# Nanobody design review: a DUF4404 family protein from Desulfobacterales

Target, a DUF4404 family protein or possibly one domain of it: MLKHTLEKIETKIKYSPNIPKDKKKEYFELLNELNADINELSKTQKETAESIKGFTKISAHEATRDQIDPNLVRISLEGLSSSVKELHASYPKLVNTVNSICSFLSKIGI

Starting nanobody, numbered sequentially rather than by an antibody scheme: QVQLVESGGGLVQAGGSLRLSCAASRRTDDINAMAWFRQAPGKEREFVAKIYWVIGIATYGDSVKGRFTISRDKGKNTVYLQMDSLKPEDTAVYYCAAQVSSSYYNGPGDYDYWGQGTQVTVSS

Computed backbone of the complex, before any changes:
């Protein structure tokens, strides 16, 4: 499910004129890392994994829609960051990846 | 290039509190995380706390967990370390560090920029 969402996001980002090519590649690499980390997390913390998937999807949508609402981008990114708050000790790679994704998405919403 | 300037160090009795500040001299747009490390005489530099710059999530070293709190103010390009319930073993030079290259490890080699350090001395 996140993989199909990744494909839709890739298409929207690929044709975005305001994002440098090297930043697009960096973002796609981050999404692939996130998907692998979420799949591993879902084996032991399914509800948390579902929240992260959901906020990732919403955040990406709000940052890439034709008429961007900066408040919805901010709120959705706050949801994504909250979803990993308690994982900093057990899943440090996942938390680091989410920080990078939020940094990227907050910049393209400008 | 980012210059980091620590302040707020000093002498305090055991059980007391101090608040350290670290101001970045320039914009921190690409900062992944900021951290505090400390180094006591004759010892290696020890990880104290890290805060992810964008999402604001913090991680602590075991020896300070529950006693220290890291926070940041993105508008001021500043990170803080609130140190409560201080012990003589907390005596050290405290260094602020900034990580631009993304890493989830917390060794000194995982940080790109460093401050000059501020002395914290906890008397028994």
């Amino acid at each position: 499910m996140l993989k199909h969402t990744l494909e839709k996001i890739e298409t929207k980002i690929k044709y975005s004129p305001n994002i440098p090519k090297d930043k697009k590649k960096e973002y796609f690499e981050l999404l692939n890392e996130l998907n692998a980390d979420i799949n591993e997390l879902s084996k032991t913390q399914k509800e948390t994994a579902e929240s992260i998937k959901g906020f990732t999807k919403i955040s990406a949508h709000e940052a890439t829609r034709d008429q961007i609402d900066p408040n919805l981008v901010r709120i959705s990114l706050e949801g994504l960051s909250s979803s990993v708050k308690e994982l900093h000790a057990s899943y440090p790679k996942l938390v680091n990846t989410v920080n990078s994704i939020c940094s990227f998405l907050s910049k393209i919403g400008i | 290039q980012v210059q980091l300037v620590e302040s707020g160090g000093g002498l305090v009795q055991a059980g007391g509190s101090l608040r350290l500040s670290c101001a970045a001299s320039r914009r921190t747009d690409d900062i992944n995380a900021m951290a505090w490390f400390r180094q006591a005489p004759g010892k290696e530099r020890e990880f104290v706390a890290k805060i992810y710059w964008v999402i604001g999530i913090a991680t602590y070293g075991d020896s300070v967990k529950g006693r220290f709190t890291i926070s940041r103010d993105k508008g001021k390009n500043t990170v803080y370390l609130q140190m409560d319930s201080l012990k003589p073993e907390d005596t050290a030079v405290y260094y602020c560090a900034a990580q631009v290259s993304s890493s989830y490890y917390n060794g000194p080699g995982d940080y790109d920029y460093w401050g000059q350090g501020t002395q914290v001395t906890v008397s028994s």

Every structure and outcome here is a computed prediction, with no lab measurement behind it.

## 1. I57W+S103G

If the binder is edited by I57W+S103G, it is predicted to bind the target far less strongly. In the parent, here the starting design, I57 in CDR2 rests against target V84, K85, H88 and V95, while the binder's S103 in CDR3 only grazes target N96. The variant has no reliable pose. Tryptophan may be too bulky for the isoleucine's site, and glycine may loosen CDR3, but their effects cannot be separated.

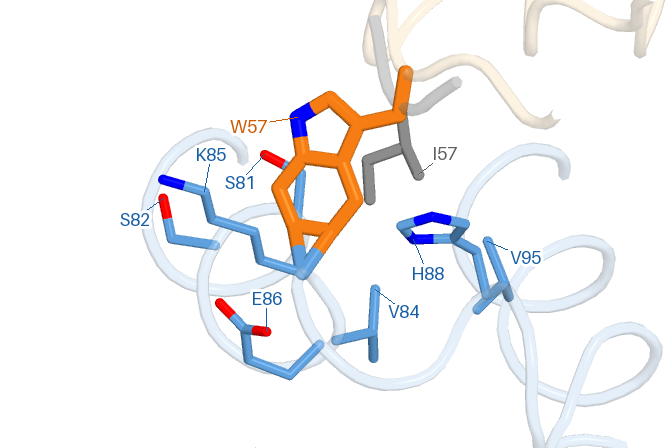
I57W near target V84, K85, H88 and V95, with the old side chain gray, the new one orange and target residues blue. Each close-up shows one of several predicted models, with close polar atoms joined by dashes; a bond that most other predictions lack is treated as absent in the text.

## 2. Y52V

Consider Y52V. Relative to the parent, predicted affinity is sharply lowered. The binder's Y52, in CDR2, lies across target V95, N96 and N99, and with valine there the complex cannot be modelled with confidence. A short, branched side chain probably cannot cover the stretch of helix that the ring spans. Y52 stays.

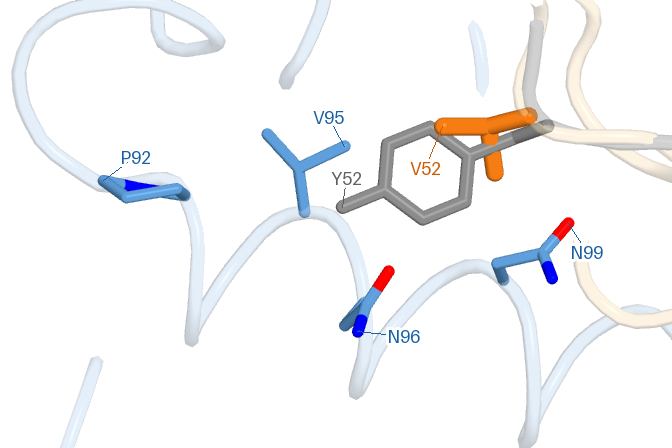
Y52V beside target P92, V95, N96 and N99.

## 3. I55H

In CDR2 of the binder, I55H greatly weakens predicted binding. The parent's I55 packs against target S81, N99 and C102, and its backbone hydrogen-bonds to N99. No dependable pose emerges for the histidine variant. A flat, polar ring is likely a poor substitute where an aliphatic side chain nestles against the target's helices.

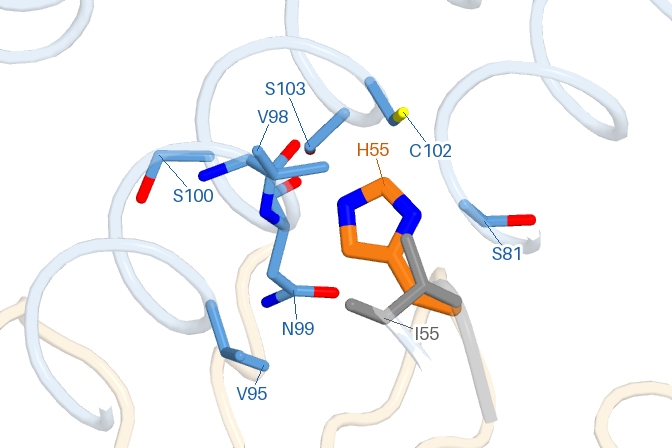
I55H, laid onto the parent's pose, with target S81, V98, N99 and C102.

## 4. D30N+V54A

With D30N+V54A, the binder is expected to bind more strongly. In CDR1, D30 forms a salt bridge with target K107, which the neutral N30 only brushes. In CDR2, A54 keeps valine's backbone hydrogen bond to target N99 and its packing against target C102 and S103, and it now packs against N99 too.

The smaller side chain may let the loop settle closer to the helix, though neither swap is tested alone. The salt bridge is evidently dispensable in this combination. Both swaps carry forward into the new parent.

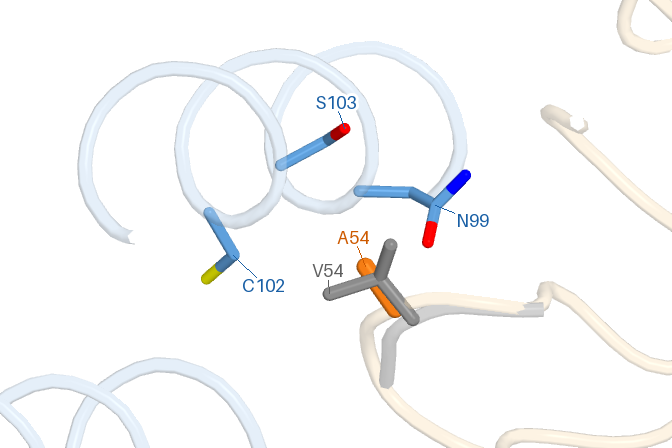
V54A against target N99, C102 and S103.

## 5. Y104E+D110Y

Consider Y104E+D110Y, both in CDR3. Predicted affinity rises above the parent's. The binder's Y104 lies against target P92, K93 and N96, and E104 keeps P92 and K93 while letting go of N96. Binder position 110 has no steady target contact as either aspartate or tyrosine.

A glutamate near K93 could be electrostatically favorable, but no salt bridge is seen, and D110Y might act through the loop's shape. The gain belongs to the pair, and both are kept.

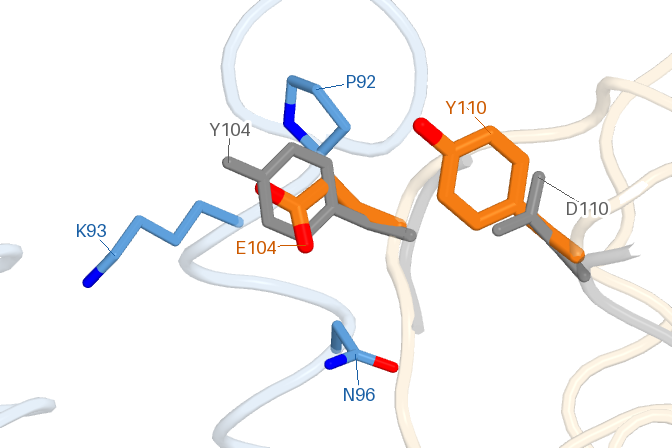
Y104E+D110Y, with target P92, K93 and N96.

## 6. N32G+Y52H

Across CDR1 and CDR2, N32G+Y52H severely weakens modelled binding. The parent's N32 hydrogen-bonds to target N96 and N99, with a backbone bond to N99 as well, and Y52 covers those asparagines and V95. The variant cannot be placed on the target with confidence. Glycine removes the amide side chain and histidine offers a smaller, more polar ring, so either could undermine the hold on this patch.

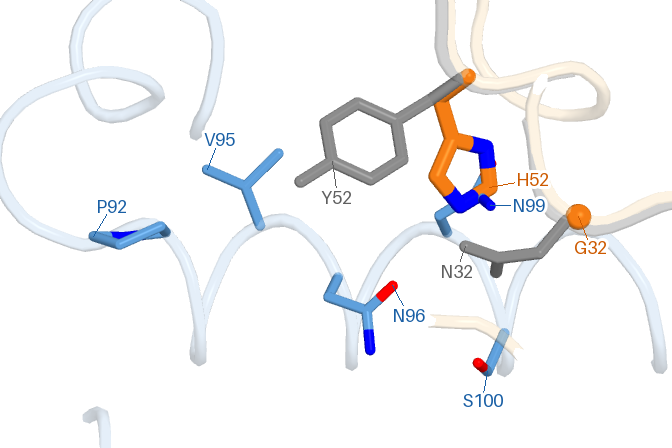
N32G+Y52H, laid onto the parent's pose, near target V95, N96 and N99.

## 7. Y52H+I55S

If the binder carries Y52H+I55S, it is predicted to bind much less strongly. Both CDR2 residues pack against target N99 in the parent, with Y52 extending to V95 and N96 and I55 to S81 and C102. Again there is no trustworthy pose. Shrinking both side chains and making them more polar probably strips away too much buried surface, although the share of each swap is unknown.

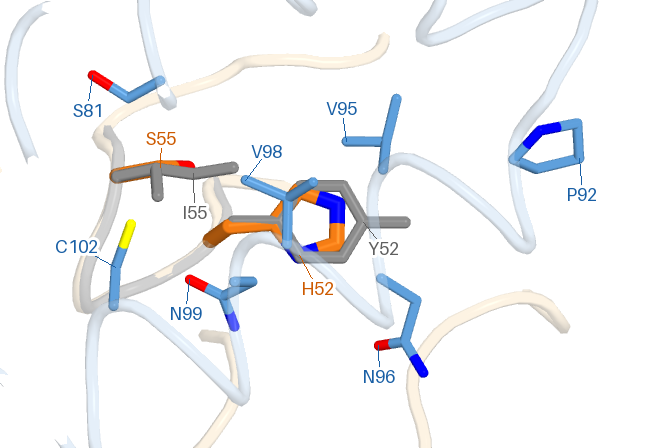
Y52H+I55S, laid onto the parent's pose, with target S81, V95, N96, N99 and C102.

## 8. Q99A

Consider Q99A in the binder's CDR3. Computed affinity is raised relative to the parent. Neither glutamine nor alanine makes steady contact with the target, yet the interface rearranges. Binder N32 trades its side-chain hydrogen bonds to target N96 and N99 for one to target S103. Binder S102 exchanges a hydrogen bond to target S100 for one to N99, and binder T59 comes to rest on target H88.

The effect appears indirect, perhaps because a smaller residue lets the loops seat differently. This variant becomes the parent.

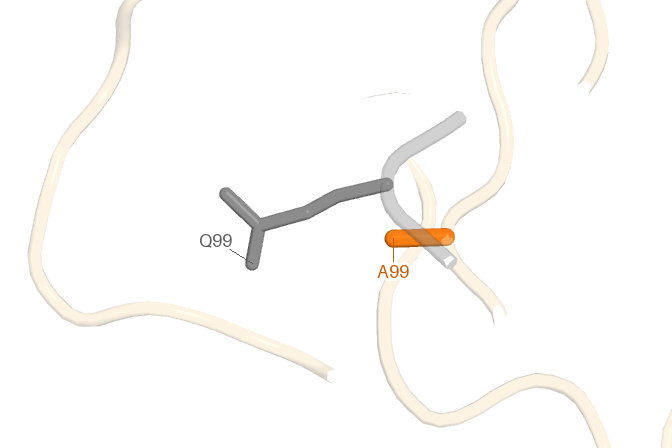
Q99A, with no target residue close enough to be drawn.

## 9. D29S+S102R

In CDR1 and CDR3, D29S+S102R greatly weakens predicted binding. Binder position 29 keeps its backbone hydrogen bond to target K107. The parent's S102 hydrogen-bonds to target N96 and N99, whereas R102 reaches elsewhere, packing against target L30 and S100, forming a salt bridge with E33 and hydrogen-bonding to T97. Binder N32 also loses its bond to target S103.

The arginine's new contacts may not compensate for leaving the asparagines, though a cost from D29S cannot be excluded.

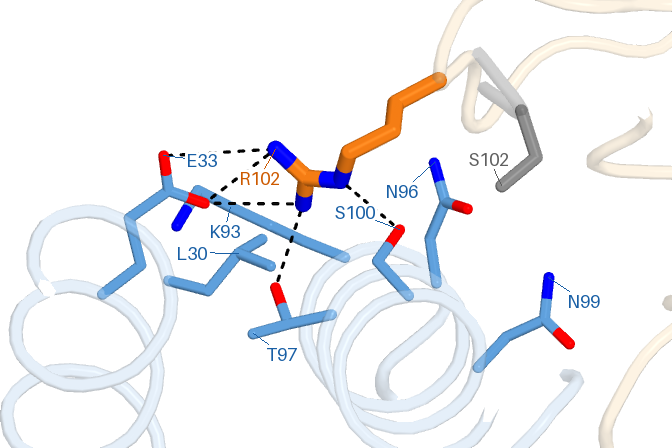
S102R among target L30, E33, N96, T97, N99 and S100.

## 10. S102D+S103I

With S102D+S103I, the binder is expected to bind far less strongly. In the parent, both CDR3 serines make backbone hydrogen bonds to target N96, and S102 adds side-chain bonds to N96 and N99. The variant yields no credible pose. A charge at 102 or a bulky, branched neighbor at 103 could keep this backbone from approaching the helix.

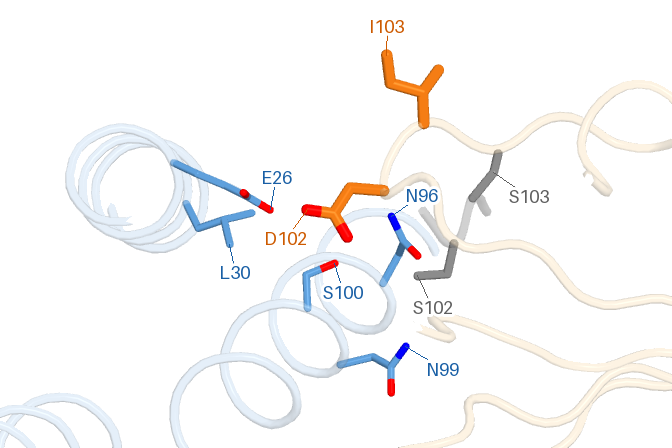
S102D+S103I, laid onto the parent's pose, near target N96, N99 and S100.

## 11. D29S+Y52L

Consider D29S+Y52L. Predicted affinity falls far below the parent's. Binder S29 loses the backbone hydrogen bond that D29 makes to target K107 and only skims K107 and target S103. L52 still packs against target N99 but gives up V95 and N96, and binder N32 loses its bond to target S103. Leucine seems to cover less of the helix than tyrosine, but CDR1 also loosens, so the cause may be shared.

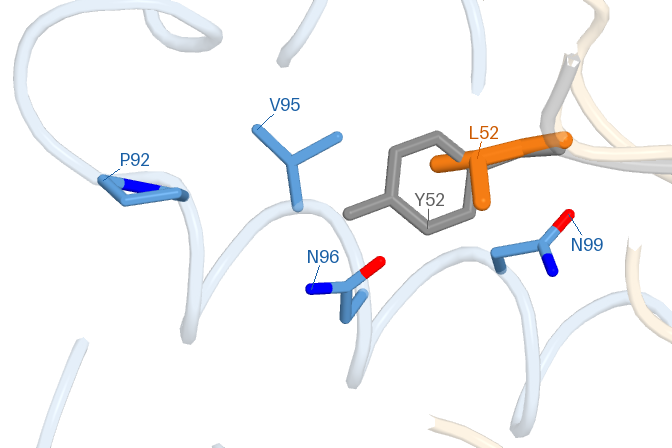
Y52L beside target V95, N96 and N99.

## 12. A54G

In CDR2, A54G markedly weakens modelled binding. Alanine packs against target C102 and S103. Glycine loses that packing, though it keeps the backbone hydrogen bond to target N99 and adds one to target S103. The pose shifts, separating binder N32 from target S103, Y52 from target N96 and I57 from target V84.

Alanine's methyl group probably both fills a small space and steadies the loop. Valine is tolerated in the starting design, so the site seems to want a small side chain rather than none.

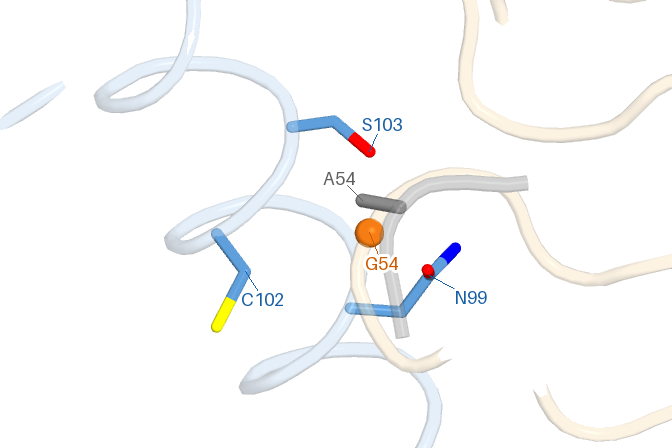
A54G against target N99, C102 and S103.

## 13. A58Q

If the binder is edited by A58Q, it is predicted to bind much less strongly. This CDR2 position makes only glancing contact with target H88 before and after, so the contacts do not explain the loss.

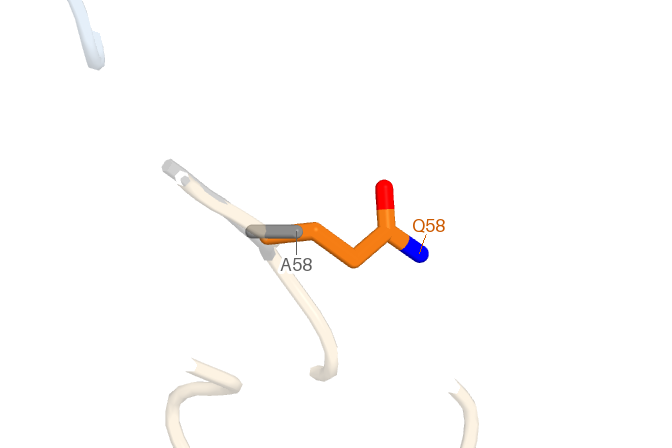
A58Q, with no target residue near enough to be shown.

## 14. Y52L+E104Y

Consider Y52L+E104Y. Relative to the parent, expected affinity is sharply lowered. Binder L52 holds target V95 and N99 but misses N96. The restored Y104 regains N96 alongside target P92 and K93, and binder A54 picks up packing against N99.

However, the contacts that arrive with Q99A disappear: binder N32 to target S103, T59 to target H88 and S102 to target N99. The loss fits the other replacements of Y52, but reversing the swap at 104 may contribute.

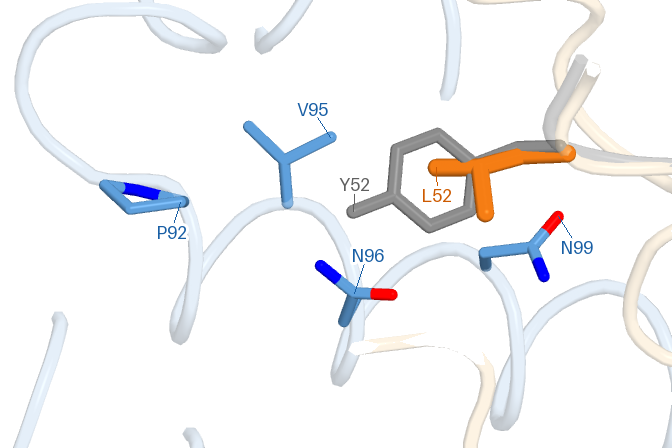
Y52L with target P92, V95, N96 and N99.

## 15. W53Y

In CDR2, W53Y greatly weakens predicted binding. Either ring only grazes target N99, and binder S102 even gains a hydrogen bond to target S100. These contacts do not account for the drop. Tryptophan may instead support the shape of the loop between Y52 and A54.

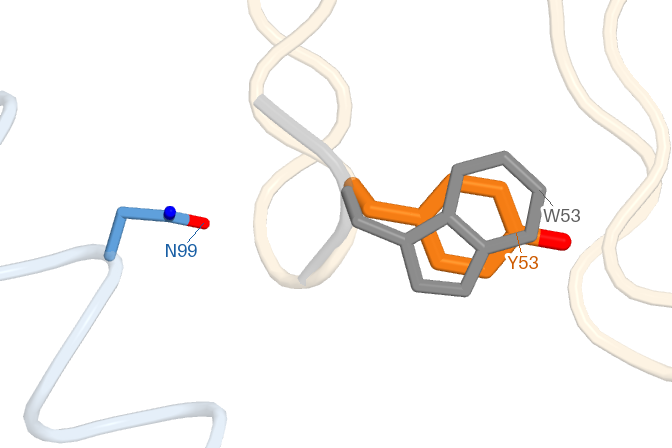
W53Y near target N99.

## 16. I57L+S102G

With I57L+S102G, the binder is expected to bind far less strongly. L57 keeps target K85 and V95 but loses V84 and H88. Binder G102 gives up serine's hydrogen bonds to target N96 and N99, staying only lightly in touch with N96 and S100. Binder N32 moves its hydrogen bond from target S103 to S100. Both swaps thin the interface, and either the altered branching at 57 or the loss of serine at 102 could be responsible.

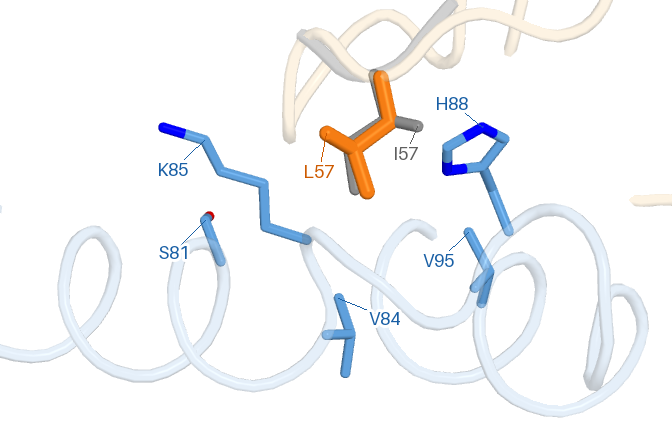
I57L beside target V84, K85, H88 and V95.

## The best design

Variant 8 is the best overall, carrying D30N+V54A+Q99A+Y104E+D110Y. Its modelled interface is confident, and it is predicted to bind far more strongly than the starting design.

Final sequence: QVQLVESGGGLVQAGGSLRLSCAASRRTDNINAMAWFRQAPGKEREFVAKIYWAIGIATYGDSVKGRFTISRDKGKNTVYLQMDSLKPEDTAVYYCAAAVSSSEYNGPGYYDYWGQGTQVTVSS

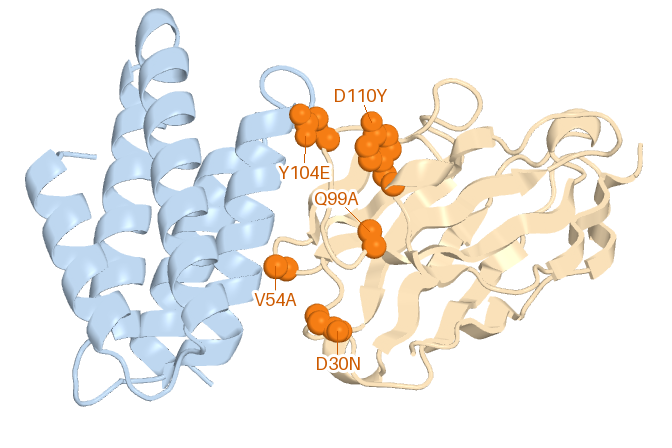
The final complex, with the target pale blue, the binder pale orange and side chains that differ from the start as orange spheres.

## What this target wants

The predictions favor a binder centered on target N96 and N99, with CDR2 packing along the surrounding helical surface. They favor tyrosine at binder position 52 across target V95, N96 and N99, and a small alanine at 54 against target C102 and S103. Isoleucine suits 55, against target S81, V98, N99 and C102, and also 57, against target V84, K85, H88 and V95.

Small polar residues complete the favored interface. The binder's S102 and S103 hydrogen-bond to target N96, with S102 also reaching N99. Binder N32 bonds to target N99 and S103, and the D29 backbone to target K107. At the edge, binder T59 meets target H88 and E104 meets target P92 and K93. Alanine at binder position 99 helps without steady contact, while N30, A54, E104 and Y110 first enter the design in pairs.

The predictions disfavor shrinking Y52, putting histidine at 55 or glycine at 54, and making the seemingly peripheral swaps W53Y and A58Q. Every variant that replaces binder D29, N32, I57, S102 or S103 also fares much worse, though always with a second swap present. A new salt bridge or hydrogen bond is no assurance of better predicted binding, and preserving the close fit around the target's asparagines appears to matter more.